The target is the transcription regulator PadR N-terminal domain-containing protein.

Target sequence: MALRRGMLEPVVLATVEHHQRYAGEIAERLRAAGFPVQDGTLHPLLNRLRREGLVVHEWHESPTGPPRKYLTLSEDGRVQLEQFRAYFHTLASMLDSIGR

Starting minibinder: SLSRRIREGARFAVREAERLLREFENGEKPQHSPANIRSAIRSYRLAIRDLEELAEIAGDEAEAEAYIIELSDKYASNERADYILGKAVDKARR

Predicted complex (target, then binder):
Amino acid sequence: MALRRGMLEPVVLATVEHHQRYAGEIAERLRAAGFPVQDGTLHPLLNRLRREGLVVHEWHESPTGPPRKYLTLSEDGRVQLEQFRAYFHTLASMLDSIGR
Amino acid sequence: SLSRRIREGARFAVREAERLLREFENGEKPQHSPANIRSAIRSYRLAIRDLEELAEIAGDEAEAEAYIIELSDKYASNERADYILGKAVDKARR
Repeated sequence: MALRRGMLEPVVLATVEHHQRYAGEIAERLRAAGFPVQDGTLHPLLNRLRREGLVVHEWHESPTGPPRKYLTLSEDGRVQLEQFRAYFHTLASMLDSIGR
Repeated sequence: SLSRRIREGARFAVREAERLLREFENGEKPQHSPANIRSAIRSYRLAIRDLEELAEIAGDEAEAEAYIIELSDKYASNERADYILGKAVDKARR
């Protein structure tokens, strides 16, 4: 449970690393990957990531509904995600070695 | 000053929301269902009211910035109102 909360930010950032997605698509990608996140958690997190400059947005018009806010990683977001990945690799290596 | 830019941004966004509201009210959105038209009208009216309030409190920078964050969270599932808030914020940054 605590590990899942600690992983929320990097997992969400990863969903928009190679794809421009709006919040509904992010939620579906997370559900499909076995890491579902409630809207009440996801939307505030996305707002925070945008305020912190880790994601950027682009509005797309819809002919039959409201405009959609599509998100992608900023340069800072890409760097942050790379740092998270490096840290996981470091932890995995440490667990393998520190027990010897 | 930041106060003046926030006030100007809020007023700009109100004008944009009023333009969109008139388009929906005047039948200029024929591909939208009646339910979507009613929803759009409600959302733009909400945004207008809230951004007029933002313009009123813009003289207190800390209060205005806190209100912008409050509106961003309030509009988390209301794309149309969030879009209008974004116009105010983007204009204030220029």

All structures and binding changes described here are computed predictions, not measurements.

Round 1 tries D82N, and compared with the starting design, the mutant shows a large loss of predicted affinity. Binder D82, in helix 4, rests against target W59 and forms a salt bridge with target K69. With asparagine there, the complex cannot be modelled with confidence. Asparagine is nearly the same shape as aspartate but neutral, which suggests that the negative charge matters. The starting design remains the current lead.

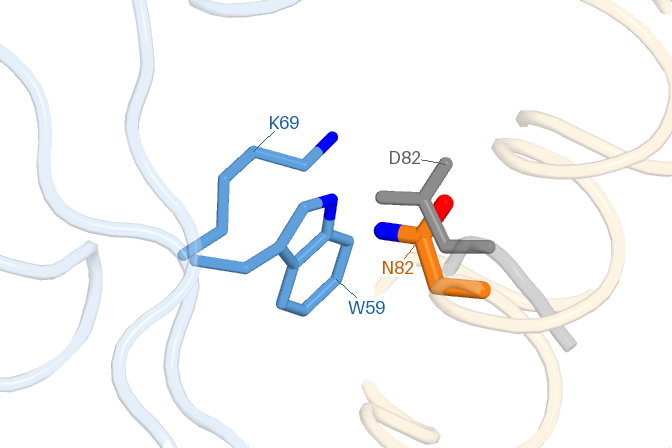
D82N beside target W59 and K69, with the old side chain in gray, the new one in orange and the target's residues in blue. In every panel, a dashed line is a polar contact in that particular model; a bond that most other predictions lack is treated as absent in the text.

In round 2, the Q31E mutant looks like a wash in the prediction. Binder Q31 sits in a loop and only grazes target P63 and T64. Glutamate settles against T64, but the neighbouring binder H32 loses its hydrogen bond to the P63 backbone and its contact with target G65. The gain and the losses may cancel, and Q31 stays.

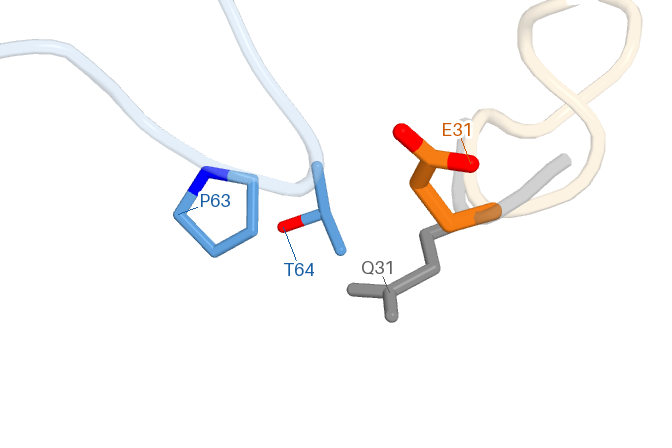
Q31E with target P63 and T64.

Round 3 makes I69K, and the predicted consequence is weaker binding. Binder I69, in helix 3, lies against target R51. Lysine replaces that nonpolar contact with a positive charge close to the positive arginine. Repulsion is the likely cost, and the mutation is dropped.

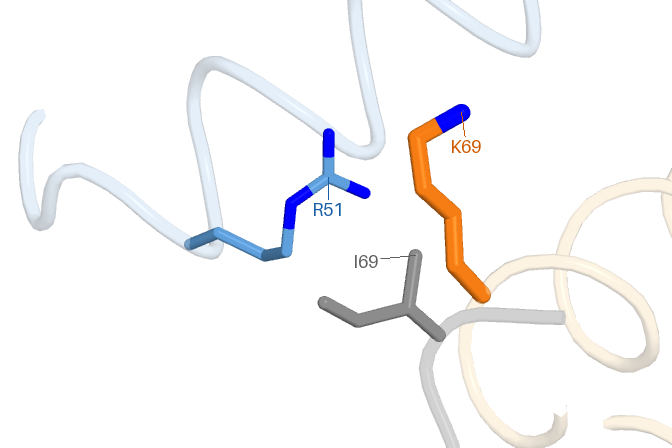
I69K with target R51.

With A76R in round 4, the modelled interface is likely far worse than that of the current lead. Binder A76, in the loop between helices 3 and 4, hydrogen-bonds through its backbone to target H43. The mutant has no reliable placement on the target. Arginine could in principle make the same backbone bond, so its long, charged side chain probably does not fit where the chains come this close. A76 stays.

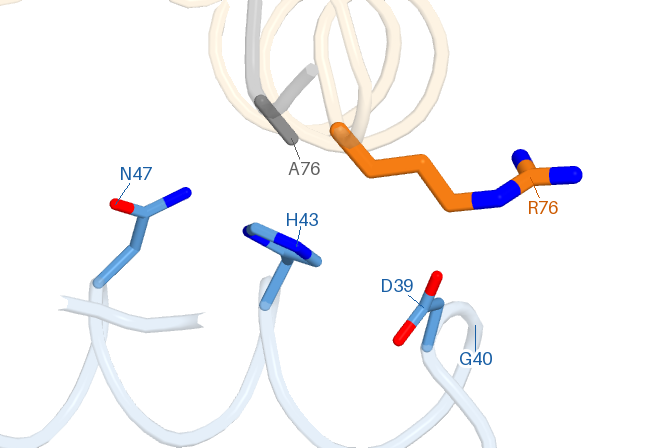
A76R with target D39, G40, H43 and N47.

In round 5, the binder bearing R80W is predicted to outperform the current lead. Binder R80, in helix 4, touches target P66, while tryptophan extends across G65, P66 and P67. Glycine leaves the backbone exposed and prolines offer nonpolar rings, so this target loop plausibly suits a broad aromatic face. The gain comes even though binder H32 loses its hydrogen bond to the target P63 backbone. The R80W design becomes the current lead.

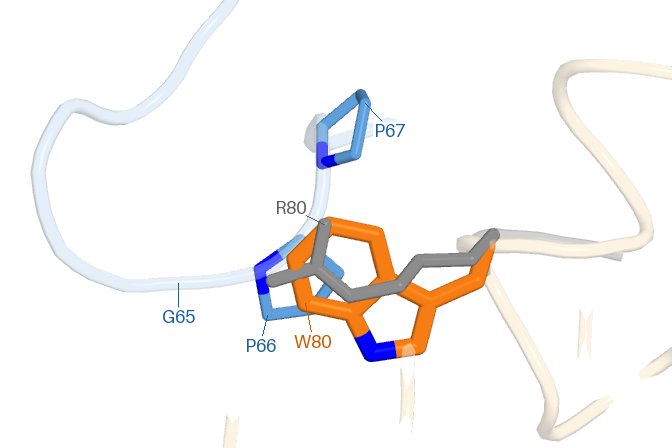
R80W with target G65, P66 and P67.

Round 6 combines Q31D and L71F, and relative to the current lead, predicted affinity is essentially unchanged. Binder Q31 now leans on target P63, whereas the shorter aspartate only brushes P63 and T64. Binder position 71, in helix 3, makes no lasting target contact with either side chain. Elsewhere, binder H32 touches P63 and regains its bond to that backbone, and binder S77 meets target H43. These shifts bring no net benefit, and neither mutation is kept.

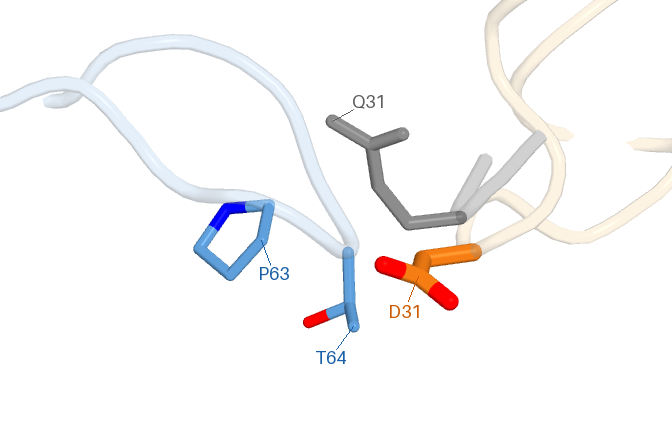
Q31D with target P63 and T64.

In round 7, the S72G and E79F double mutant looks like a step backward in the prediction. Binder position 72, in helix 3, keeps its backbone hydrogen bond to target N47 as glycine. Binder E79, in helix 4, touches target P66 and in this lead forms a salt bridge with target R68. Phenylalanine keeps the P66 contact and reaches target H43, but gives up the charge pair. That loss, the added bulk or a helix loosened by glycine could each be responsible. Both mutations are dropped.

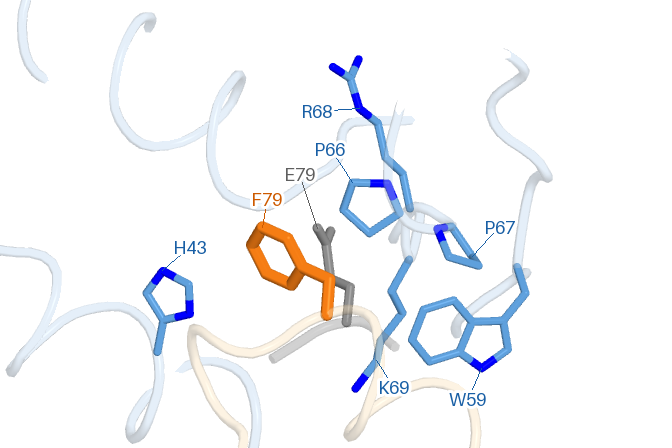
E79F with target H43, W59, P66, P67, R68 and K69.

Round 8 makes D82M, with weakened binding as the computed result. Methionine still lies against target W59 but cannot pair with target K69. Binder S72 and A76 also lose their backbone bonds to target N47 and H43, while binder H32 gains a bond to the target S62 backbone. As with D82N, the missing charge is the likely problem, and nonpolar contact does not appear to replace it. D82 stays.

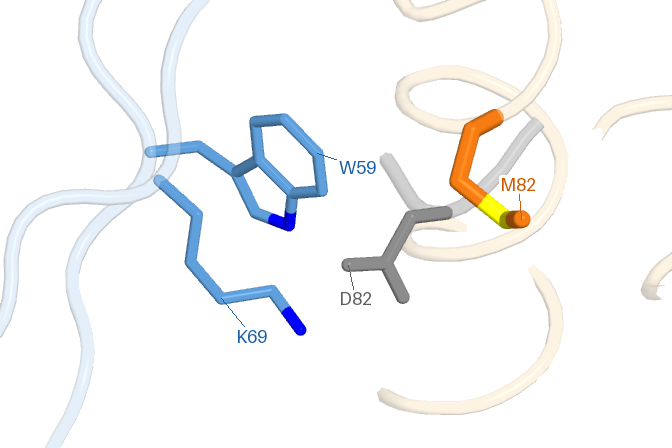
D82M with target W59 and K69.

For N36Y in round 9, the predicted interface is likely much poorer than the current lead's. Binder N36, in helix 2, hydrogen-bonds to the backbone of target T64. With tyrosine, no trustworthy arrangement of the complex emerges. A short amide is well suited to meeting an exposed backbone, and the much larger ring probably both misses that bond and crowds the loop. The mutation is dropped.

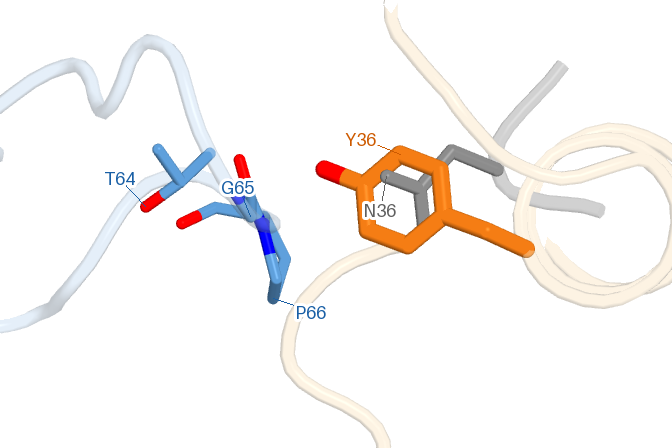
N36Y with target T64, G65 and P66.

In round 10, the binder bearing D73S and D90P is predicted to underperform the current lead. Binder D73, in helix 3, forms a salt bridge with target R51 in this lead, and serine makes no consistent contact. Binder D90, in helix 4, only skims target H57, and proline loses even that. The backbone bond from binder S72 to target N47 also disappears. The lost charge pair and proline's tendency to disrupt a helix are both plausible causes, and neither mutation is kept.

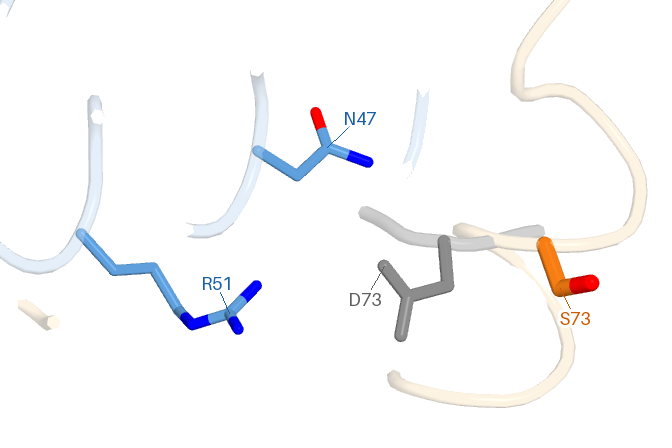
D73S with target N47 and R51.

Round 11 tests D73L, and against the current lead it shows a loss of predicted affinity. Leucine finds a nonpolar contact with target P44 but gives up the salt bridge to target R51. Since this mutation is made alone, it is firmer evidence than round 10 that an acid suits binder position 73. D73 stays.

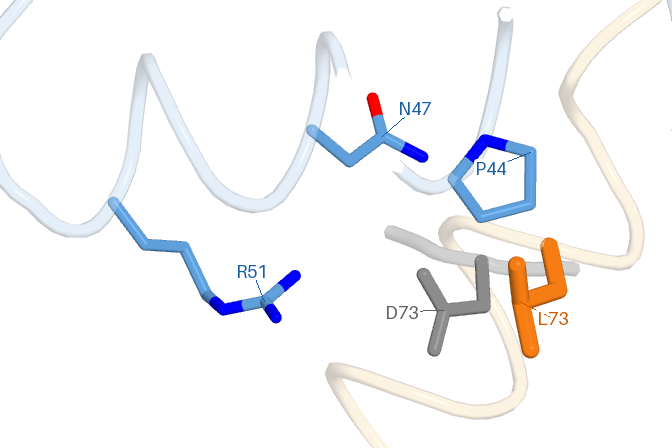
D73L with target P44, N47 and R51.

In round 12, the G86S mutant looks like an improvement in the prediction. Binder G86, in helix 4, has no lasting contact with the target. Serine both touches target W59 and hydrogen-bonds to it, so a small polar side chain seems to fill space that glycine leaves empty. Binder E79 also gains contacts with target W59 and P67 and a bond to the target K69 backbone. G86S joins R80W in the current lead.

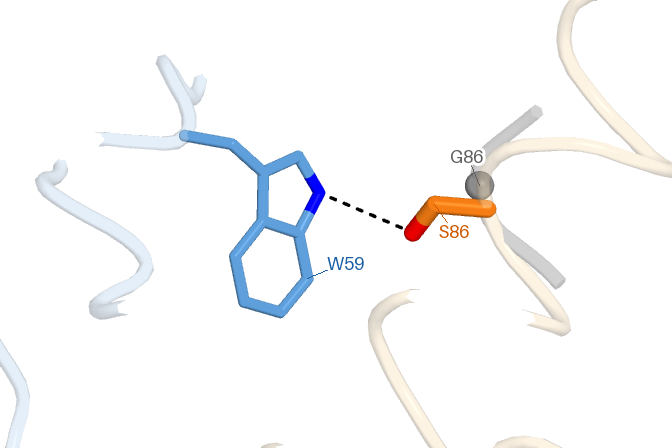
G86S with target W59.

Round 13 pairs Y83M with R93E, both in helix 4, and the predicted consequence is stronger binding. Binder M83 lies against target W59 and P67, just as tyrosine does. Binder R93 has no regular partner, whereas glutamate forms a salt bridge with target R50. Binder D90 also gains a hydrogen bond to target H57, while binder E79 loses its bond to the target K69 backbone. The new charge pair is an attractive explanation, but neither mutation is tested alone, so the credit belongs to the two together. Both enter the current lead.

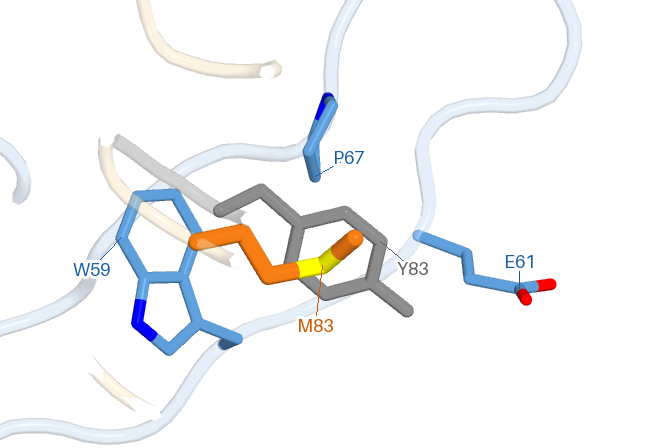
Y83M with target W59, E61 and P67.

With E79S in round 14, the modelled interface is likely on a par with the current lead's. Binder E79 now contacts target W59 and P66, without the earlier salt bridge to R68. Serine keeps the W59 contact, trades P66 for P67 and hydrogen-bonds to the P67 backbone. The exchange appears even, suggesting that this lead does not depend on a charge here. E79 is retained.

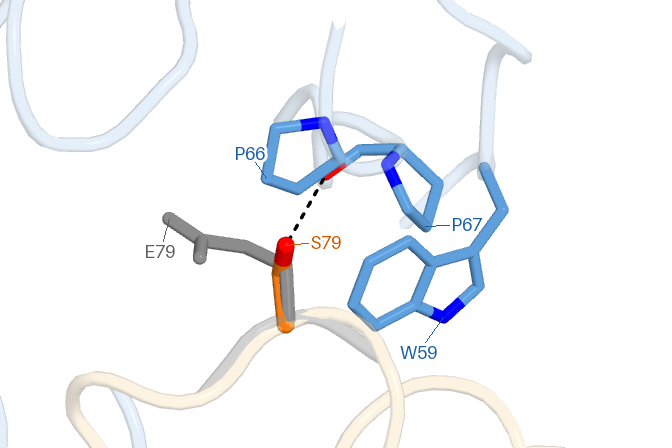
E79S with target W59, P66 and P67.

In round 15, the binder bearing E65L is predicted to do worse than the current lead. Binder position 65, in helix 3, has no sustained contact with the target as either glutamate or leucine, so the contacts do not explain the result. The mutation is dropped.

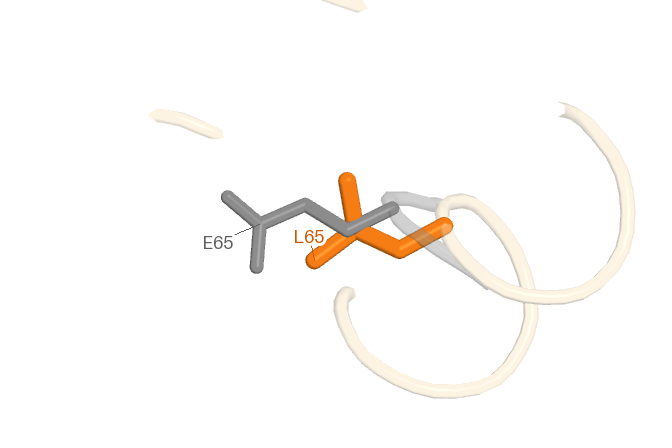
E65L, with no target residue close enough to be drawn.

Round 16 combines I69L and E93W, and compared with the current lead, the loss of predicted affinity is large. Leucine at binder position 69 still rests on target R51. Tryptophan at binder position 93 gives up the salt bridge to target R50 and finds no replacement. Binder A76 also loses both its backbone bond and its packing with target H43. The result fits a useful role for E93, though the changed shape at position 69 could contribute too. Neither mutation is kept.

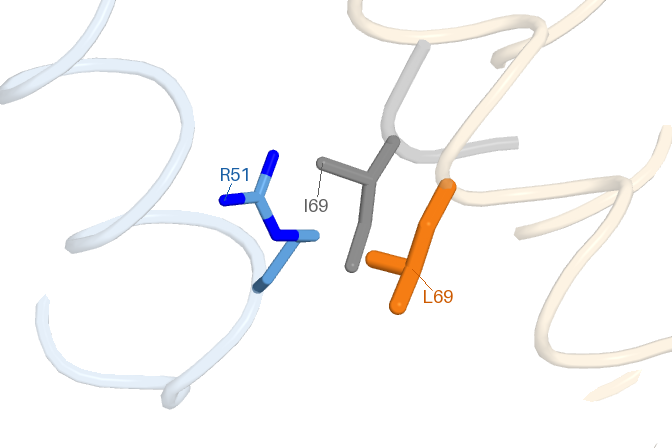
I69L with target R51.

In round 17, the D82Q mutant looks like a setback in the prediction. Glutamine keeps the contact with target W59 but loses the salt bridge to target K69. Binder I69, S72 and A76 lose their respective contact with target R51 and backbone bonds to N47 and H43. A new salt bridge from binder K29 to target E61 and a bond from binder S86 to target H57 do not make up for this. Asparagine, methionine and glutamine all remove the charge, and all fare worse, so D82 stays.

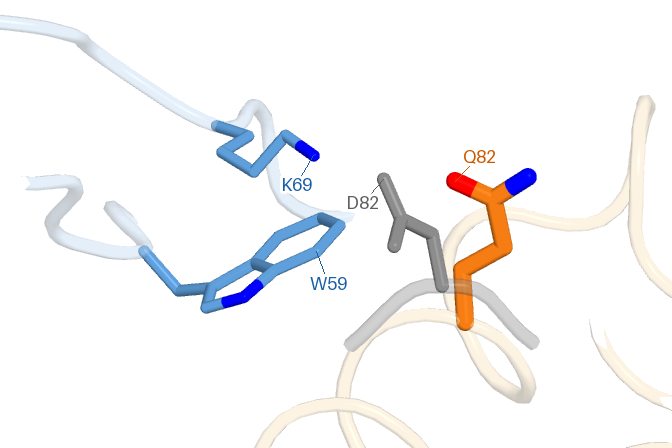
D82Q with target W59 and K69.

Round 18 makes E53R, and binding is predicted to be preserved. Binder position 53, in helix 2, does not engage the target with either side chain, which probably explains why reversing its charge matters so little. The current lead is unchanged.

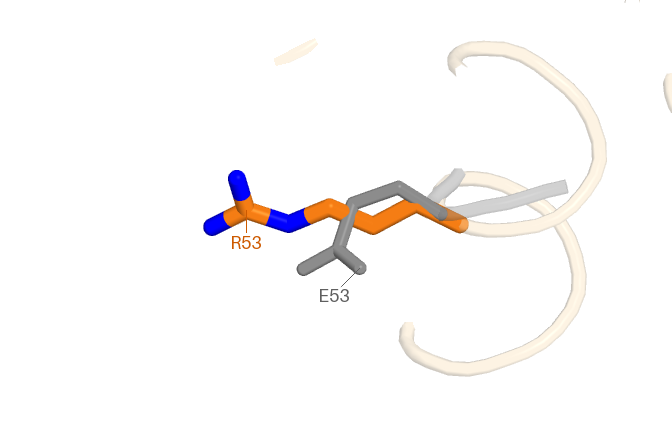
E53R, with no target residue close enough to be drawn.

For E61P in round 19, the predicted interface is likely equal to the current lead's. Binder position 61 makes no lasting target contact before or after. It lies near the start of helix 3, where proline is often tolerated better than in the middle of a helix. The mutation is not carried forward.

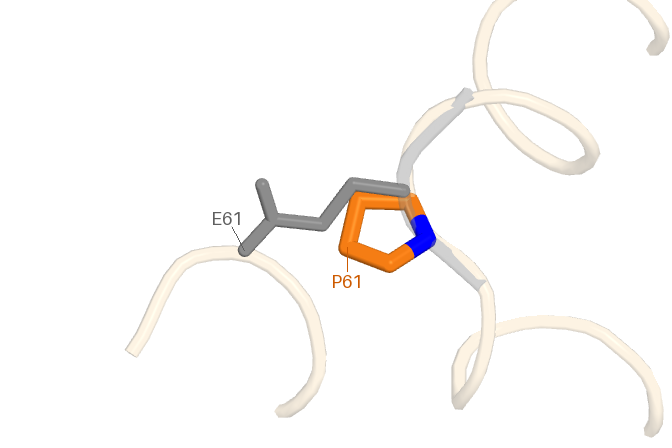
E61P, with no target residue close enough to be drawn.

The best design overall is the lead from round 13, carrying R80W, Y83M, G86S and R93E, all in helix 4. It is predicted to bind far better than the starting design, and its interface is modelled with confidence.

Final sequence: SLSRRIREGARFAVREAERLLREFENGEKPQHSPANIRSAIRSYRLAIRDLEELAEIAGDEAEAEAYIIELSDKYASNEWADMILSKAVDKAER

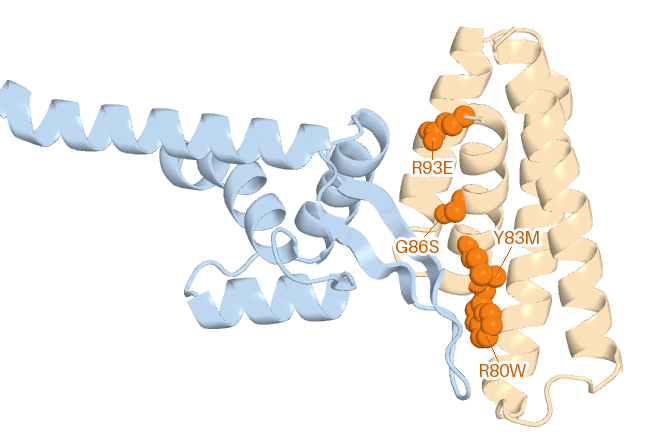
The whole final complex, with the target in pale blue, the binder in pale orange and the side chains that differ from the start as orange spheres.

The predictions favor a binder whose helix 4 covers target W59 and the neighbouring proline-rich loop. That means a broad aromatic at binder position 80 over target G65, P66 and P67, and a small hydrogen-bonding side chain at 86 against W59. Tyrosine and methionine at 83 both reach W59 and P67, while position 79 accepts serine as well as glutamate.

They also favor acids facing the target's basic residues. The clearest case is binder D82 with target K69. Binder E93 with target R50 is supported only by paired mutations. Binder D73 is preferred to leucine, although its salt bridge to target R51 is not seen in the final model. Binder D90 adds a hydrogen bond to target H57.

Around these, the predictions favor a short amide at binder position 36 for the target T64 backbone, a nonpolar side chain at 69 against target R51, and a small residue at 76. The backbone bonds from binder 72 and 76 to target N47 and H43 are worth preserving, since several poorer variants lose one or both. The changes to avoid are neutralizing position 82, adding bulk at 36 or 76, and placing a positive charge beside target R51. The mutations tried at binder 31, 53, 61 and 71 bring no predicted gain, and E65L shows that even a position away from the target can carry a predicted cost.